Tuning a minibinder against a Microbacterium DUF1579 protein

The target is a DUF1579 domain-containing protein from Microbacterium. Its binding site is a surface of beta strands and neighbouring loops, where aromatic and other nonpolar side chains mix with histidines and acidic residues.

Target sequence: MAPDQRYASLLGDWSGDEELFATAWTAAGSARGALTVEPGPDGILLDYVEMQDAGHLIAHGVVCAAGFWWFDSYGFVPETPGTAVWEGDELVLDRRSARGRTIMRLRRDGERLAIELDTAAPPDAEPAPLMRGTYTRQGG

The starting binder has 72 residues in three helices, with helices 1 and 3 facing the target: SERRREELRNEYAPQVERLMEVIVEFARRNVGPRGAGILERMEALLRELRRGPTYEVWEEFRAAFLAFLRAR

Here is the predicted structure of the unmutated complex.
């Protein structure tokens, strides 16, 4: 099966400002984000850096036939894959563990890439905003 | 990009090491017979990261991990 053609809209080197919302784990604030999206054999690869005064987070995501895997420098080892679903032109990446649920939404909007994270803790709670960002393509 | 490559080389080495440690632990928990050799390669790259240049090791590690996911 060929990968969904809509993945092409997300490819590139992206960066932008992020609004961070208060949660049980994080304080409200702002950050700078950088996201590289590359093709994989049946999806995409994500390399993400979030930069803020309190410290940096580095993450690697894999969207493949088996689902969605996310790994980050906070150190949690995922036990099950998340899901990746296209809702129109929005890619919805949904991952869940006993500690919580994180939903990442990626949507191309013209020359920009909108990125939204929602989170729930415990995982069955109603999701609330974690991050909102509007990124632009970097050179190269 | 070149800027991102330089940032990984110079600024984020502890975070890259932690990220690779998480991925190696995941691979250890999920390895089957077809993935064993790839896991050995990933572990070698983690050891090499601790001694040398971060970005080139990370790029090889990413490729190895993708192969692991397809083989496991």
């Amino acid at each position: 099966m060929a990968p969904d053609q809509r993945y092409a809209s997300l490819l590139g080197d992206w960066s932008g400002d992020e609004e961070l919302f208060a949660t049980a784990w994080t304080a409200a604030g702002s950050a700078r984000g950088a996201l590289t999206v590359e093709p994989g054999p049946d999806g995409i690869l994500l390399d993400y850096v979030e930069m803020q005064d309190a410290g940096h987070l580095i993450a690697h995501g894999v969207v493949c036939a088996a689902g969605f895997w996310w790994f980050d420098s906070y150190g949690f080892v995922p036990e099950t894959p998340g899901t990746a679903v296209w809702e129109g032109d929005e890619l919805v990446l949904d991952r869940r563990s006993a500690r919580g649920r994180t939903i990442m939404r990626l949507r191309r909007d013209g020359e920009r890439l909108a990125i939204e994270l929602d989170t729930a803790a415990p995982p069955d709670a109603e999701p609330a905003p974690l991050m909102r960002g509007t990124y632009t393509r970097q050179g190269g | 990009s070149e800027r991102r490559r330089e940032e990984l080389r110079n600024e984020y080495a502890p975070q890259v090491e932690r990220l690779m440690e998480v991925i190696v632990e995941f691979a250890r928990r999920n390895v089957g017979p077809r993935g064993a050799g790839i896991l050995e390669r990933m572990e070698a790259l983690l050891r090499e990261l601790r001694r040398g240049p971060t970005y080139e090791v990370w790029e090889e590690f990413r490729a190895a991990f993708l192969a692991f996911l397809r083989a496991r």

Each step mutates the best design so far, and mutations always refer to the binder. All structures and changes in binding here come from computation, not measurement.

Q: Y12, on binder helix 1, rests against target V49, H56 and I58. Does Y12N make the binder less sticky?

A: No, it is predicted to become stickier, and Y12N is carried forward. Asparagine leaves target V49 but still touches H56 and I58. A compact polar side chain may suit the histidine's surroundings better than a bulky ring.

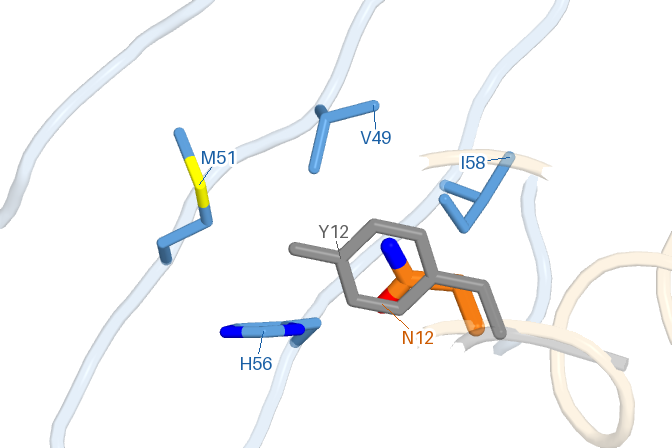
Y12N, with the old side chain gray, the new one orange, and target V49, M51, H56 and I58 blue. These views use one predicted model apiece and draw its polar contacts as dashes; the text goes by what most predictions agree on, which may be fewer bonds.

Q: Binder R9, on helix 1, has no lasting target contact, while R70, on helix 3, touches target P41 and forms a salt bridge with D42. Does binding get worse or better with R9F and R70L?

A: Better, most likely, and both join the best design so far. F9 stays off the target, and L70 keeps target P41 without the salt bridge. Leucine may suit the nonpolar proline ring, but neither mutation can take the credit alone.

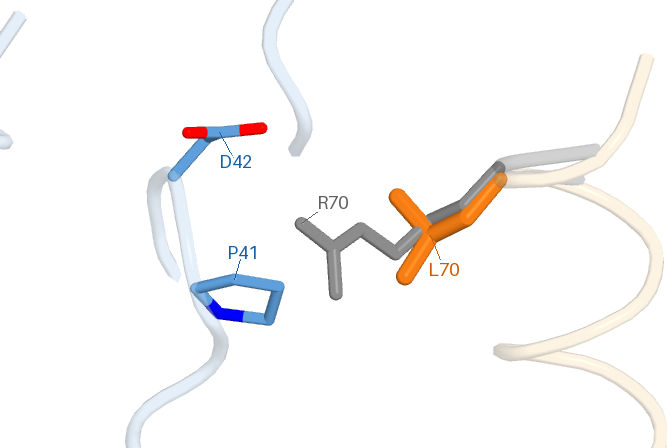
R70L beside target P41 and D42.

Q: G52 sits in a binder loop, clear of the target. What does G52R do to complex formation?

A: It is predicted to leave it unaffected, so glycine stays. The arginine finds no partner on the target either.

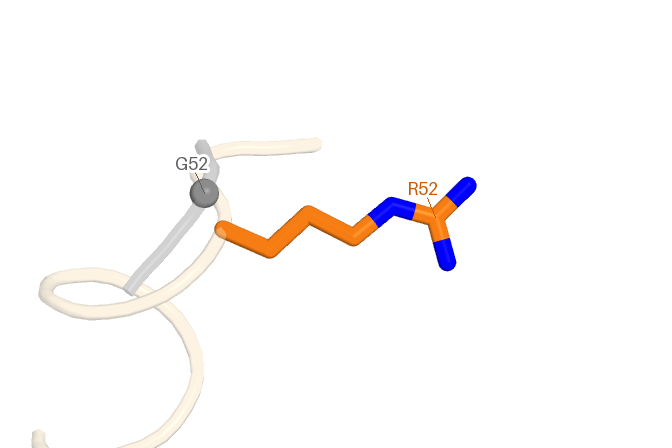
G52R, with no target residue close enough to draw.

Q: A36, on binder helix 2, lies outside the interface. Which way does A36E shift affinity?

A: Neither way; predicted affinity is about the same, and alanine remains. The new charge is probably too far from the target to matter.

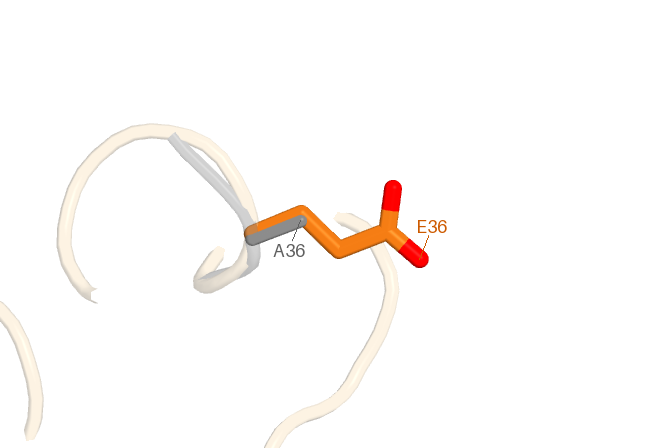
A36E, with no target residue nearby.

Q: Binder I23, on helix 1, touches target H60 and F71, and binder L66, on helix 3, touches target P41 and L45. Should I23V and L66R go into affinity maturation?

A: No; together they are predicted to undermine binding badly. V23 keeps target F71 but loses H60, while R66 still lies against target P41 and L45. Looser packing, a charge in a nonpolar patch, or both could be responsible.

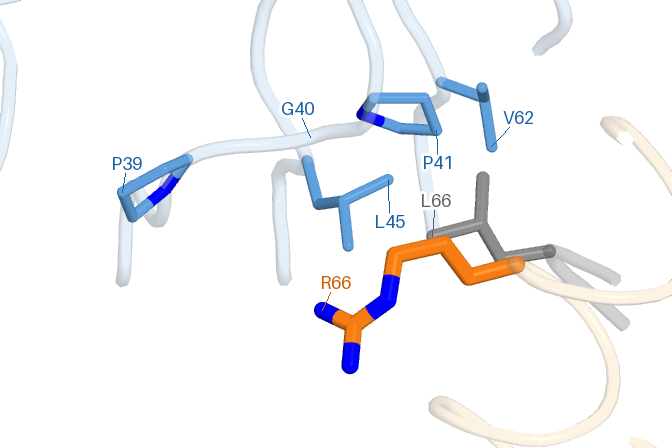
L66R among target P41, L45 and V62.

Q: On binder helix 1, Q15 meets target H56 and I58, and I23 meets target H60 and F71. What's the likely effect of Q15R with I23W?

A: Likely a large loss in binding. Both keep their neighbours, and R15 adds a hydrogen bond to the target H56 backbone. However, binder N12 loses its hydrogen bond to that histidine, and binder W58 and R62 come off target H60. The tryptophan may be wedging the interface apart.

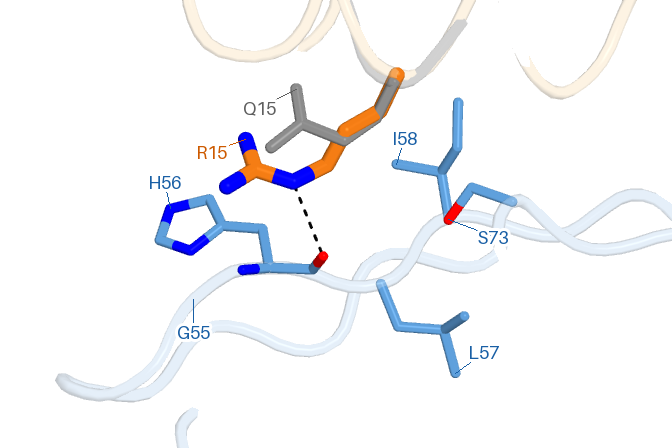
Q15R near target H56, I58 and S73.

Q: On binder helix 3, R62 forms salt bridges with target E38 and D47 and touches H60, while L70 leans on target P41. Do R62Y and L70S make the binder less sticky?

A: Yes, far less sticky in the prediction. Y62 keeps target H60 but cannot replace the salt bridges, and S70 falls away from target P41. Lost charge pairing is a plausible cause, though the serine may contribute.

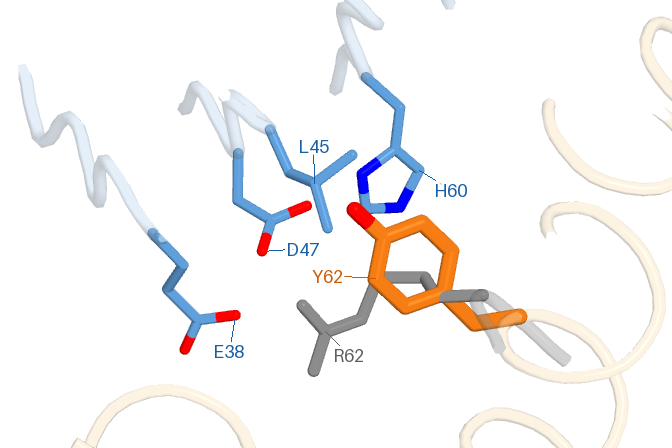
R62Y with target E38, L45, D47 and H60.

Q: Binder Q15 lies along target H56 and I58, and binder I23 along target H60 and F71. Is binding worse or better with Q15S and I23W?

A: Much worse, most likely. The modelled complex is too uncertain for its contacts to be read. Both variants carrying I23W fare very poorly, which suggests crowding there, although each also changes position 15.

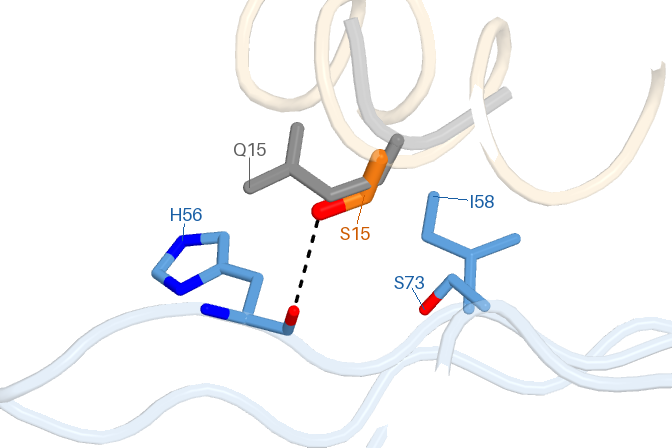
Q15S with target H56, I58 and S73.

Q: Binder N12 hydrogen-bonds to target H56, and both N12 and Q15 touch target H56 and I58. How do N12W and Q15Y affect complex formation?

A: It is predicted to be disfavoured. Y15 keeps the same neighbours, while W12 spreads over target V49, M51 and H56 without the hydrogen bond. The added nonpolar contact may not repay the lost polar one.

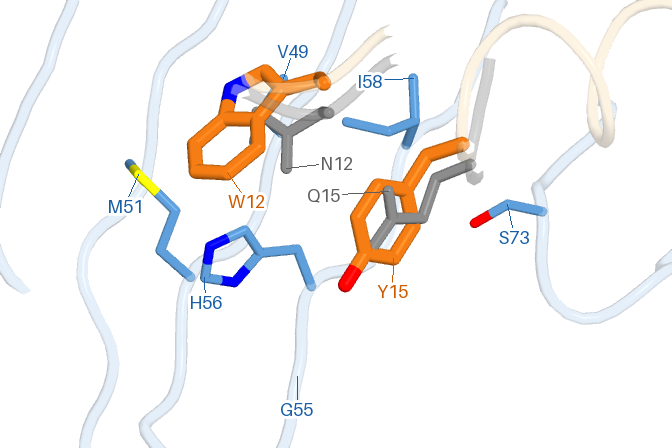
N12W and Q15Y near target V49, M51, H56 and I58.

Q: L8, on binder helix 1, touches target A34 in the best design so far. In which direction does L8S move affinity?

A: Neither; affinity is likely unchanged, and leucine stays. Serine only grazes target V49, which suggests that the leucine's contact contributes little.

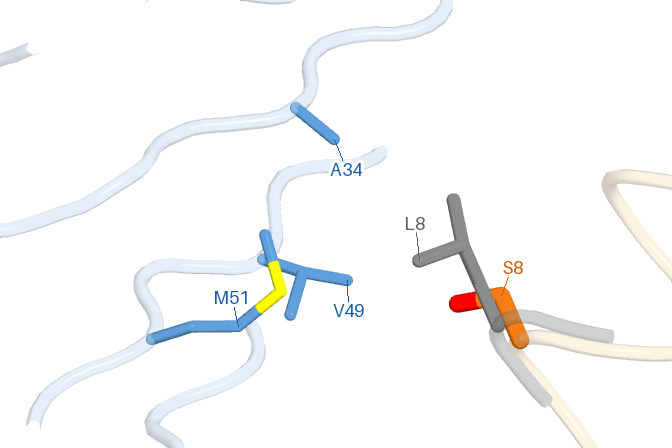
L8S near target A34, V49 and M51.

Q: Binder N12 sits against target I58 and hydrogen-bonds to H56. Does N12Y belong in the maturation round?

A: No; restoring the starting tyrosine is predicted to weaken binding. It covers target V49, M51, H56 and I58 but gives up the hydrogen bond. This single mutation agrees with the first step: a well-placed amide seems worth more here than a broad ring.

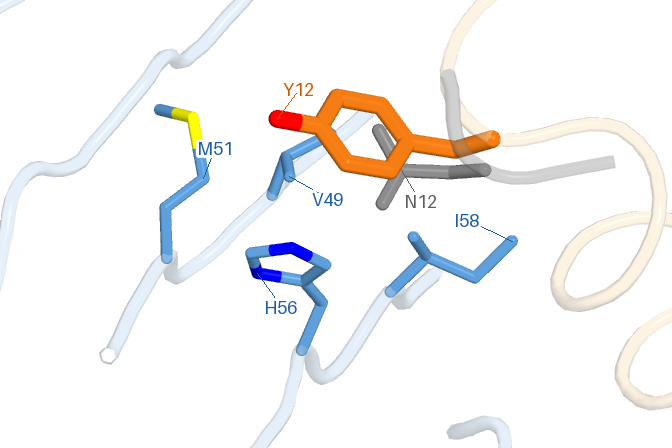
N12Y with target V49, M51, H56 and I58.

Q: R5, on binder helix 1, forms salt bridges with target D13 and E38 and touches T36, while binder N12 bonds to target H56. What is the likely effect of R5Y with N12T?

A: Likely a loss in binding. Y5 shifts to target D47, Y48 and V49, and T12 touches target H56 and I58 without a hydrogen bond. Both positions give up polar interactions, so either could explain the drop.

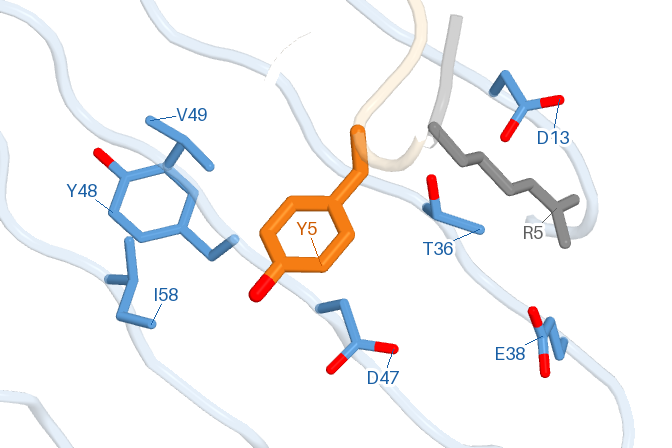
R5Y among target D13, E38, D47, Y48 and V49.

Q: Binder Q15 contacts target H56 and I58, and binder L70 contacts target P41. Is the binder less sticky with Q15E and L70R?

A: No, it is predicted to be about equally sticky, and the pair is not kept. Both new residues hold the same contacts. Arginine returns to position 70 at no evident cost, which cautions against crediting the earlier gain to leucine alone.

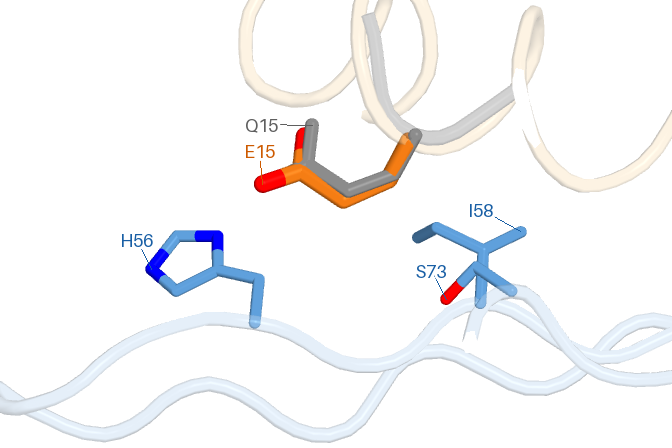
Q15E beside target H56, I58 and S73.

Q: Binder E40, on helix 2, and V57, on helix 3, make no regular contact with the target. Do E40R and V57I make binding worse or better?

A: Most likely neither, so both are set aside. The new side chains also stay off the target, which probably explains why even a charge reversal is tolerated.

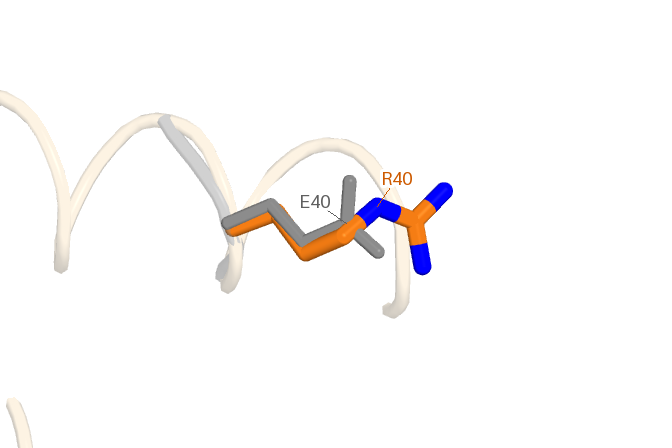
E40R, with no target residue in range.

Q: L19, on binder helix 1, nestles among target I58, A59, F71 and D72. What does L19T mean for complex formation?

A: It is predicted to make little difference, and leucine stays. Threonine keeps target F71 and D72 and hydrogen-bonds to the backbone of I58 and S73, perhaps offsetting its smaller nonpolar surface.

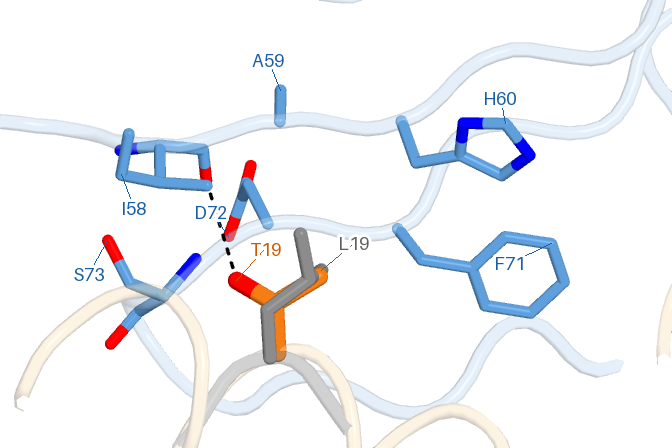
L19T among target I58, A59, F71, D72 and S73.

Q: Binder R5 pairs with target D13 and E38, and binder L66 rests on target P41 and L45. Which way do R5E and L66V shift affinity?

A: Downward; affinity likely drops. V66 keeps its neighbours and adds target V62, but E5 puts a negative charge beside target D13 and E38. Repulsion is the likelier cause, though the two mutations are not separated.

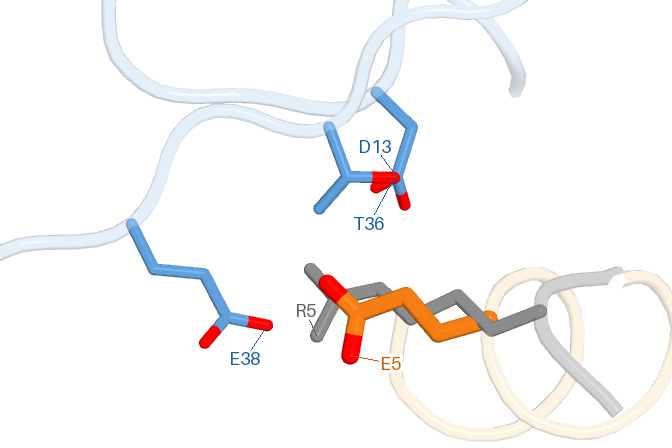
R5E beside target D13, T36 and E38.

Q: L69, on binder helix 3, touches target V62 and W69. Should L69M go into affinity maturation?

A: It is optional; predicted binding seems unaffected, and leucine is retained. Methionine loses target V62 but stays against W69, so another nonpolar side chain of similar size appears adequate.

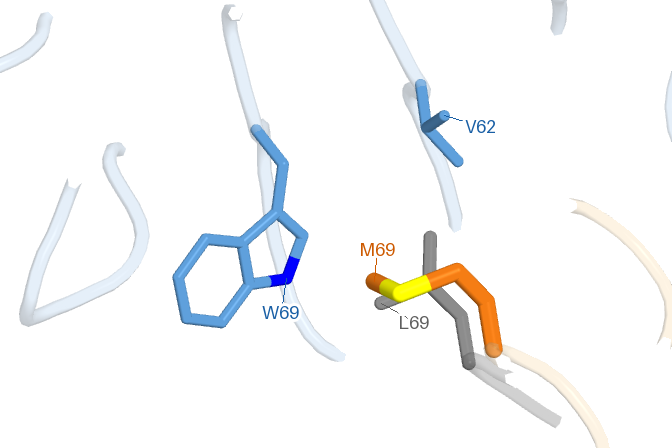
L69M beside target V62 and W69.

Q: Binder L19 fills the space by target I58, A59, F71 and D72. What's the likely effect of L19Y?

A: Likely a severe loss in binding. No reliable bound arrangement emerges, so there are no new contacts to interpret. Since the smaller threonine is tolerated, tyrosine may simply be too large.

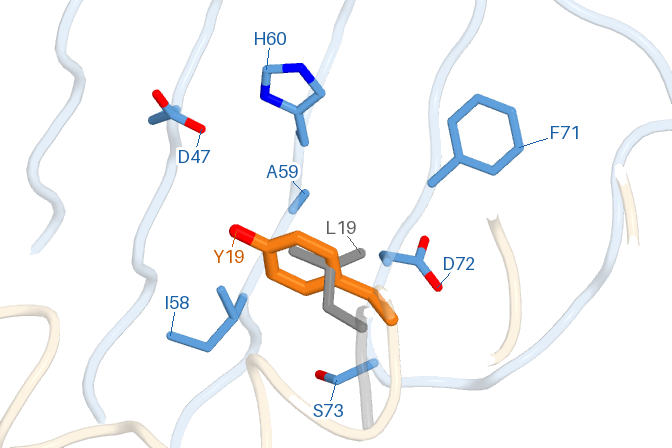
L19Y with target I58, A59, H60, F71 and D72.

Q: S1, at the binder's tip, makes a backbone hydrogen bond with target D13 and touches G140, while binder N12 bonds to target H56. Do S1M and N12Y leave the binder less sticky?

A: Yes, it is predicted to be less sticky. M1 touches target D13 and Y12 touches target V49 and I58, but the hydrogen bonds are gone. N12Y is unfavourable by itself, so it could account for the result.

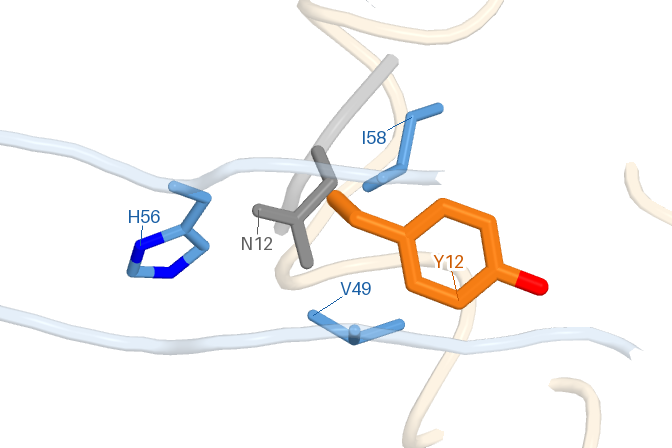
N12Y near target V49, H56 and I58.

The best design overall carries Y12N, R9F and R70L, and is predicted to bind far better than the start: SERRREELFNENAPQVERLMEVIVEFARRNVGPRGAGILERMEALLRELRRGPTYEVWEEFRAAFLAFLLAR

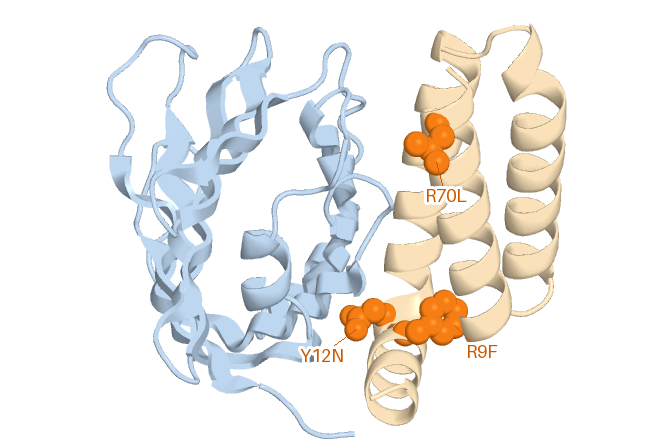
The final complex, with the target pale blue, the binder pale orange, and the side chains changed by Y12N, R9F and R70L as orange spheres.

What does this target want? The predictions favour a closely fitted nonpolar centre. Binder L19, I23, F26 and F65 gather around target F71, while binder L66, L69 and L70 cover the patch formed by target P41, L45, V62 and W69. Binder position 19 accepts leucine or threonine, and position 69 leucine or methionine. I23 and L66 look worth keeping, though they change only in paired mutations, and F26 and F65 are untested.

Around that centre, the predictions favour matched polar partners. The clearest case is asparagine at binder position 12, hydrogen-bonded to target H56. Paired mutations also point to arginines at binder positions 5 and 62, facing target D13, E38 and D47. Binder position 8 and the non-contacting positions 36, 40, 52 and 57 tolerate the changes tried. The designs predicted to bind best avoid large rings at positions 12 and 19 and probably 23, and they probably also benefit from keeping position 66 uncharged and an acid out of position 5.